The target was the AraC/XylS-type HTH domain of the probable thc operon regulatory protein from Rhodococcus erythropolis.

Target sequence: RLAVDYLEAHAQQPLTVAQVARNVGVSVRSLQVGFQNSLGTTPMRQLKIIRMQKARKDLLRADPASEGVTEIAQRWGFLHVGRFAGEYKQTFGVSPSEDLRT

Starting antibody Fv, with heavy (HC) and light (LC) chains each numbered sequentially: VH: EVQLVESGGGLVQPGRSLRLSCTASGFTFSDHEMSWVRQAPGKGLEWVAEIRTKPKNYHTEYAESVKGRFTISRDDSKSIVYLQMNSLRTEDTALYYCTRTPQMDLSSPHRYDYYFDVWGKGTTVTVSS VL: DIQMTQSPSSVSASVGDRVTITCRASQRVHDQLNWYQQKPGKAPKLLIYAASTLESGVPSRFSGSGSGTDFTLTISSLQPEDFASYFCQQTMQHPFTFGGGTKVEME

This is the structural model for those sequences.
């Protein structure tokens, strides 16, 4: 809850589980347990989901002549564009390139 | 001055068709996504349709309530967005607004955010037997 | 579709009052939440986008807050021109749904 709000506010930045736990005032273990109990996931997996959702929103609006898949993926902290594209397609059922074209 | 002016509204019977137009002036029309938003008498707002720009191949999105019956289109050379409304129903009765999404500002953290910064005054569509 | 629930549906207030309007999304929309003002007989006017960013020319007595699912529009000291209806809108995903509106009227 507070931790999900923190992840969303800082999704463009490098984050570790320790940084998130420190900033929301809990131990790393309490953070992990809280995410598992409330959301059935880990903090870092949730961060990836948030980043994917934000990247998709950007791709659906972006002008391909201004920014492409690589730039938008990197904006949200994805360093390996090929891996991003594969995970994106697995998550949303369409490629990042396809969404950029719409 | 930035302006959107809707026209083409009127009184029609259910099952008939009507085409709305929205004429834009005072900005580079071709750089902006455009939408239609409607408001039934005494009710809230409902987003109806969106059309993207040429680099996005003029892709369109529709509310489920109008999908298959309404078609949004644009003519960038005339700075006009259209809403073709077929198979009209009484529940389509509303004031129809044309809206603009701001151009992407690459210097802004909000450059991909959607919001409607310009609205026309609307054109009224009444569907009644 | 993401449903947007506004509350209250109406509020009676006096000039100078602090007015708070809430908007709840049926699923997380991050900060992709806009607020519009609509005066009787007029088109809506953008007040706030991205949950908390004030549109140019909008008085500083308006503020927005929230993220995720719960959002608030606050008018710190109500003015006579603020009696109007207010709508939230999510733009995280299509269709861009609006809340049902809140009418702020004179007590």
């Amino acid at each position: 809850r507070l931790a999900v709000d923190y992840l969303e506010a800082h999704a463009q930045q490098p984050l570790t589980v320790a940084q998130v736990a420190r900033n929301v005032g809990v131990s790393v273990r309490s953070l992990q347990v809280g995410f598992q109990n409330s959301l059935g996931t880990t903090p870092m997996r949730q961060l990836k989901i948030i980043r994917m959702q934000k990247a998709r929103k950007d791709l659906l609006r972006a002008d391909p002549a201004s920014e492409g898949v690589t730039e938008i993926a990197q904006r949200w902290g994805f360093l390996h564009v090929g891996r991003f594209a594969g995970e994106y397609k697995q998550t949303f059922g369409v490629s990042p390139s396809e969404d950029l074209r719409t | 001055e930035v302006q959107l002016v809707e026209s083409g509204g009127g009184l029609v019977q259910p099952g008939r068709s009507l085409r709305l137009s929205c004429t834009a002036s005072g900005f580079t029309f071709s750089d902006h996504e455009m939408s239609w938003v409607r408001q039934a008498p005494g009710k809230g707002l409902e987003w109806v349709a969106e059309i993207r720009t040429k680099p996005k191949n003029y892709h369109t999105e529709y509310a489920e309530s109008v999908k298959g019956r309404f078609t949004i289109s644009r003519d960038d050379s005339k700075s006009i967005v259209y809403l073709q409304m077929n198979s009209l129903r009484t529940e389509d009765t509303a004031l129809y607004y044309c809206t603009r999404t701001p151009q992407m500002d690459l210097s802004s953290p909000h450059r991909y955010d959607y919001y409607f910064d310009v609205w026309g005054k609307g054109t009224t569509v009444t569907v009644s037997s | 579709d993401i449903q947007m629930t506004q509350s209250p549906s109406s509020v009676s207030a006096s000039v100078g009052d602090r007015v708070t309007i809430t908007c709840r999304a049926s699923q997380r929309v991050h900060d992709q939440l806009n607020w519009y003002q609509q005066k009787p007989g007029k088109a809506p006017k953008l007040l706030i986008y991205a949950a908390s960013t004030l549109e140019s020319g909008v008085p500083s007595r308006f503020s927005g807050s929230g993220s995720g699912t719960d959002f608030t529009l606050t008018i710190s000291s109500l003015q006579p021109e603020d009696f109007a209806s207010y709508f939230c809108q999510q733009t995280m995903q299509h269709p861009f749904t609006f809340g049902g509106g809140t009418k702020v009227e004179m007590e």

All structures and binding effects described here were computed and would need confirmation by experiment.

## HC Y112T

HC Y112T, in CDR-H3, was predicted to impair binding relative to the starting design. The tyrosine had lain against target Asp58, Ala62 and Ile72 and hydrogen-bonded to Glu67. Threonine formed hydrogen bonds to target Asp58 and, through its backbone, Arg61, but these apparently could not replace the reach and surface of the ring.

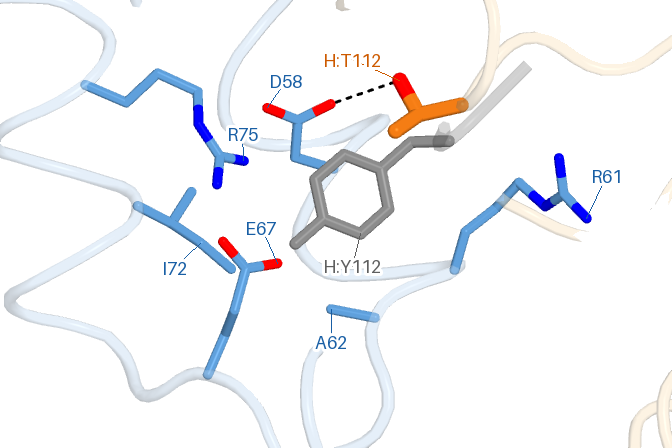
HC Y112T with target Asp58, Arg61, Ala62, Glu67, Ile72 and Arg75, showing the old side chain in gray, the new in orange and target residues in blue. Each close-up shows one of several predicted models, with close polar atoms joined by dashes; the discussion ignores those that don't recur across predictions.

## HC M104P

The HC M104P variant was set against the running best, and its computed binding was slightly superior. In CDR-H3, methionine had contacted target Arg61 and Ala62, whereas proline retained only Arg61. Hydrogen bonds from CDR-H2 also shifted. The contacts did not clearly explain the gain, although proline may have stiffened the loop. The change was carried forward.

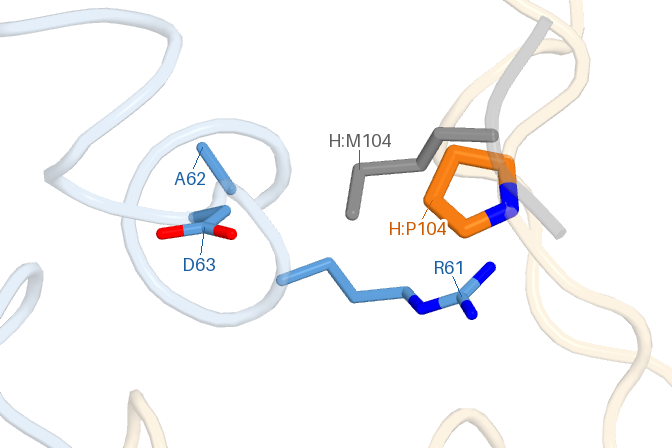
HC M104P beside target Arg61, Ala62 and Asp63.

## HC K56Y

With HC K56Y in place, predicted binding fell sharply. This CDR-H2 lysine had donated hydrogen bonds to the backbone of target Leu59, Ala62 and Leu100. The variant could not be placed reliably on the target, so its contacts were unknown. A bulky, neutral ring presumably could not substitute for an ammonium group held among carbonyl oxygens.

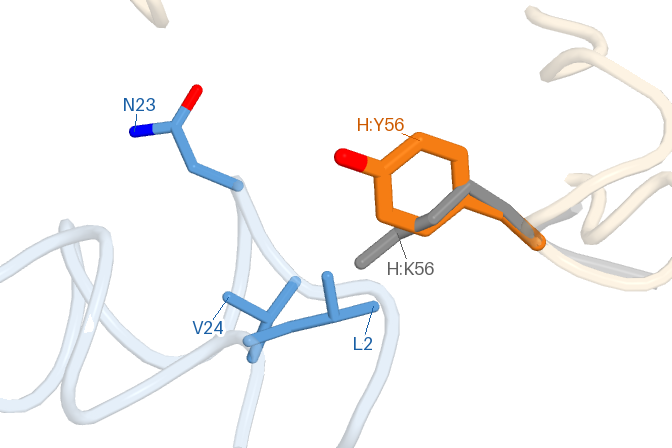
HC K56Y, with the previous binder superimposed on the new pose and target Leu2, Asn23 and Val24 drawn.

## LC M92L

LC M92L, in CDR-L3, was expected to improve binding slightly. Methionine had rested against target Gln53 and Lys57, while leucine only grazed Gln53. A salt bridge appeared between HC Asp113 and target Lys57 as LC Gln32 lost its hydrogen bond to that lysine, so the benefit may have been indirect. This candidate became the running best.

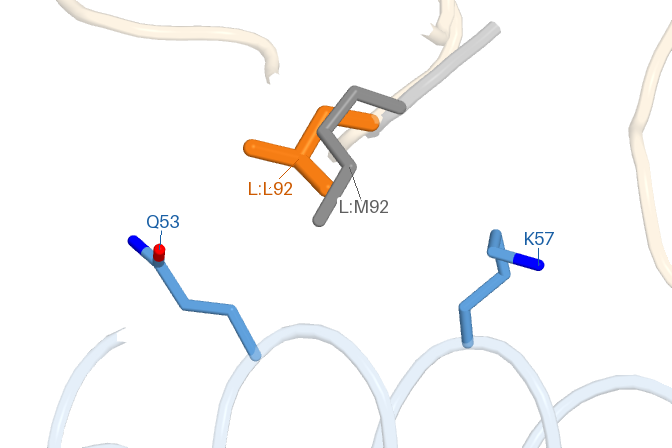
LC M92L near target Gln53 and Lys57.

## HC H59Q

Compared with the running best, the HC H59Q variant showed inferior modelled binding. Both histidine and glutamine at this CDR-H2 position contacted target Thr102, leaving no evident local cause. Elsewhere, LC His30 lost a hydrogen bond to target Glu8, though other contacts were gained. Histidine was retained.

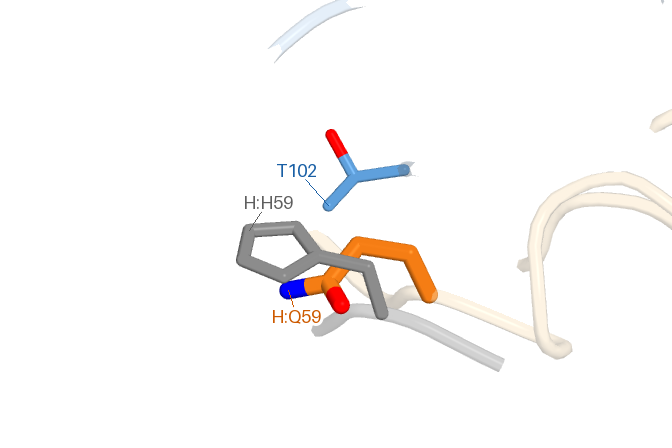
HC H59Q next to target Thr102.

## HC E33Q

With HC E33Q in place, predicted binding probably fell, although this result was uncertain. The CDR-H1 glutamate had formed a salt bridge with target Arg61, which glutamine scarcely contacted. Because the two side chains are similar in size, any penalty most plausibly came from the missing charge. The change was not kept.

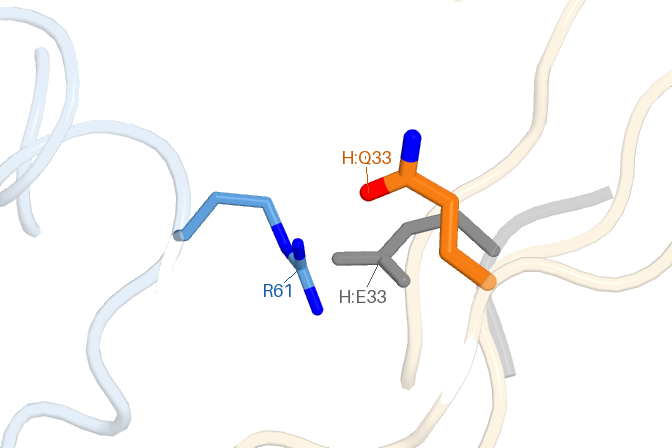
HC E33Q with target Arg61.

## HC R52Q

HC R52Q was computed to weaken binding. The CDR-H2 arginine had lain against Thr102, the last residue of the target sequence, and hydrogen-bonded to its backbone. Glutamine lost both interactions and merely brushed target Leu60, suggesting that a shorter polar side chain could not span the distance.

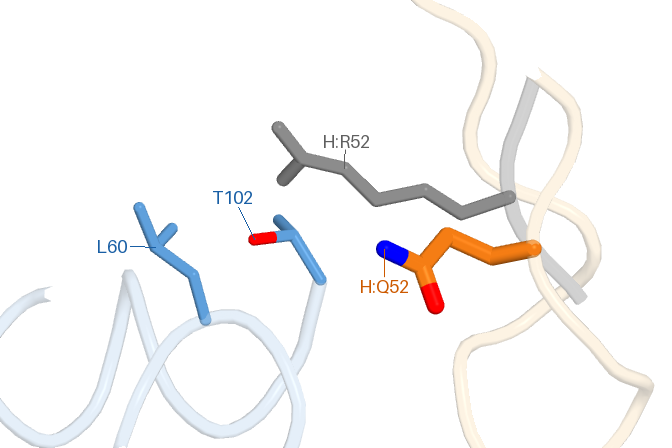
HC R52Q with target Leu60 and Thr102.

## HC R52L

The HC R52L variant was set against the same running best, and its predicted binding was inferior. Like glutamine, leucine gave up target Thr102 for a marginal contact with Leu60. The similar behaviour of a polar and a hydrophobic replacement implied a need for the length or charged tip of arginine, which stayed.

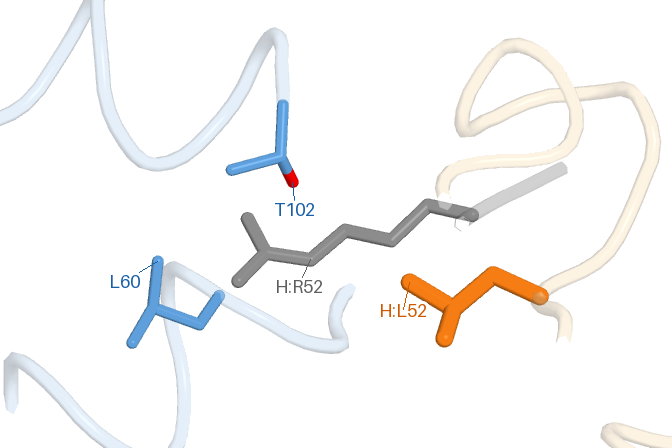
HC R52L with target Leu60 and Thr102.

## HC R111W

With HC R111W in CDR-H3, modelled binding dropped steeply. In the running best, the arginine sat near the like-charged target Arg75, an apparent liability, although in the starting design it had also paired with target Glu67. No trustworthy pose emerged for the variant, so the cause remained open. Tryptophan may have been too bulky, or the positive charge more useful than it looked.

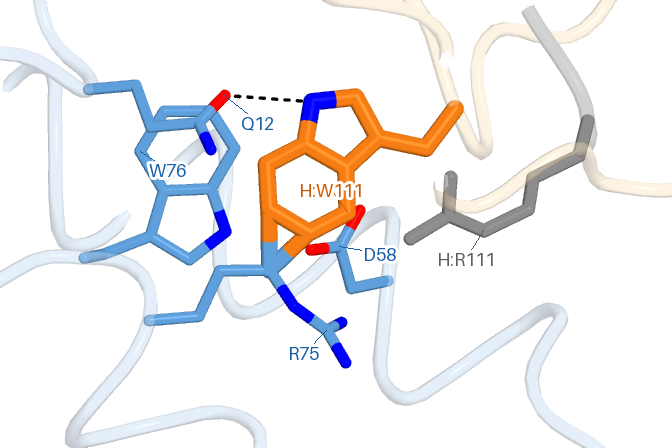
HC R111W with target Gln12, Asp58, Arg75 and Trp76.

## HC D113Q

HC D113Q, also in CDR-H3, was predicted to impair binding. Glutamine preserved the hydrogen bond from its own backbone to target Arg61 but lost the aspartate's salt bridge with target Lys57. This suggested that negative charge suited this basic stretch of the target, and aspartate was retained.

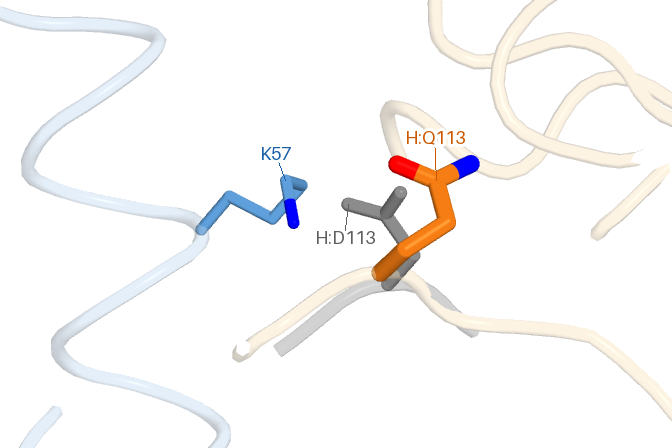
HC D113Q near target Lys57.

## HC P55E

Against the running best, the HC P55E variant was inferior in computed binding and was set aside. Both residues contacted target Asp63 from CDR-H2, so the contacts alone gave little explanation. Glutamate may have been disfavored beside another carboxylate, or the loop may have depended on the rigidity of proline.

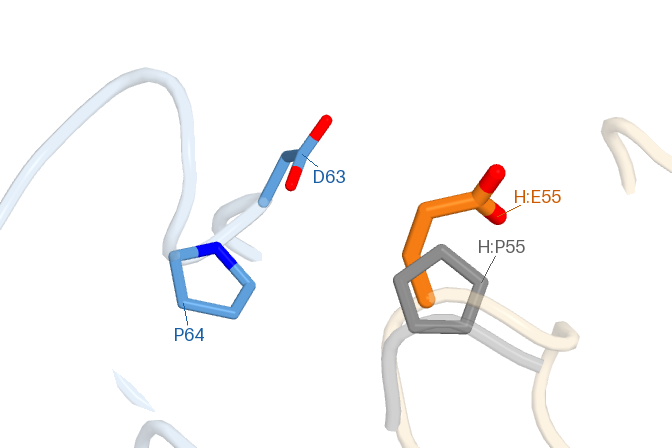
HC P55E beside target Asp63 and Pro64.

## LC Q32E

With LC Q32E in place, predicted binding rose. In the running best, this CDR-L1 glutamine had simply rested against target Lys57. Glutamate kept that contact and added salt bridges to target Lys54 and Lys57, which lie about a helical turn apart. Charge complementarity at little steric cost was the likely reason, and the change was carried forward.

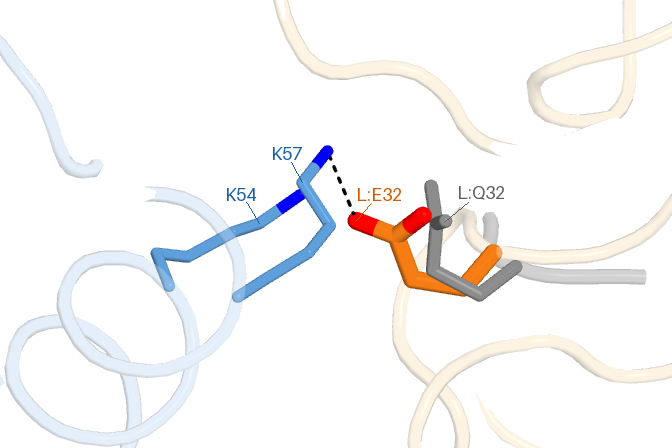
LC Q32E with target Lys54 and Lys57.

## LC H30V

LC H30V, in CDR-L1, was expected to strengthen binding slightly. Histidine had hydrogen-bonded to target Glu8 and Gln53 and also touched Ile50 and Lys54. Valine kept only the packing against target Glu8 and Lys54. The reduced contacts did not account for the gain, though the hydrogen bonds may not have repaid the cost of desolvating histidine. Valine was adopted.

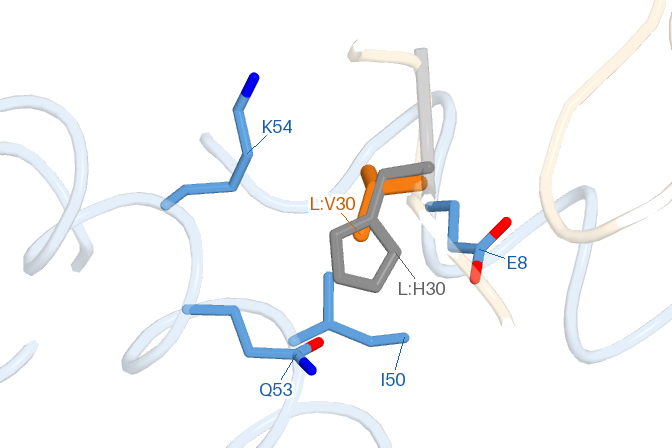
LC H30V with target Glu8, Ile50, Gln53 and Lys54.

## LC R28S

When the LC R28S variant was compared with the running best, its modelled binding was inferior. The CDR-L1 arginine had lain against target Val4 and formed salt bridges with Asp5 and Glu8. Serine offered only a hydrogen bond to target Glu8, apparently a poor exchange on this acidic patch.

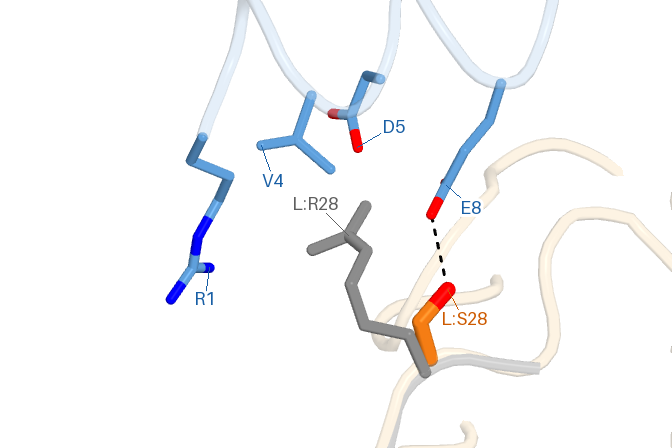
LC R28S with target Arg1, Val4, Asp5 and Glu8.

## The resulting design and the target's preferences

The best design overall combined HC M104P + LC M92L + LC Q32E + LC H30V. It was predicted to bind far better than the starting design, with moderate confidence in the modelled interface.

Final sequence: VH: EVQLVESGGGLVQPGRSLRLSCTASGFTFSDHEMSWVRQAPGKGLEWVAEIRTKPKNYHTEYAESVKGRFTISRDDSKSIVYLQMNSLRTEDTALYYCTRTPQPDLSSPHRYDYYFDVWGKGTTVTVSS VL: DIQMTQSPSSVSASVGDRVTITCRASQRVVDELNWYQQKPGKAPKLLIYAASTLESGVPSRFSGSGSGTDFTLTISSLQPEDFASYFCQQTLQHPFTFGGGTKVEME

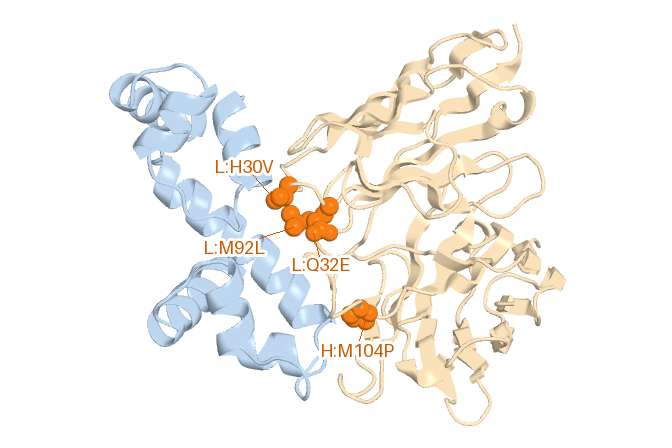
The final complex, with the target in pale blue, the binder in pale orange and side chains that differ from the start as orange spheres.

The predictions favored acidic side chains facing the target's basic helix: LC Asp31 and LC Glu32 at target Lys54, the latter also at Lys57, and probably HC Glu33 at target Arg61. HC Asp113 was likewise preferred to glutamine, although its salt bridge was absent from the final model. Long, basic side chains were favored elsewhere, with HC Lys56 and HC Arg52 reaching target backbone carbonyls, HC Arg111 near target Glu67, and LC Arg28 at target Asp5 and Glu8.

Packing was best served by aromatic HC Tyr112 against target Asp58, Arg61 and Ala62, with small predicted benefits from nonpolar HC Pro104, LC Val30 and LC Leu92. The models argued most strongly against the aromatic replacements tried for HC Lys56 and HC Arg111. They also disfavored neutralizing salt-bridge partners, shortening HC Arg52 or HC Tyr112, exchanging HC His59 for glutamine, and putting glutamate in place of HC Pro55 beside target Asp63.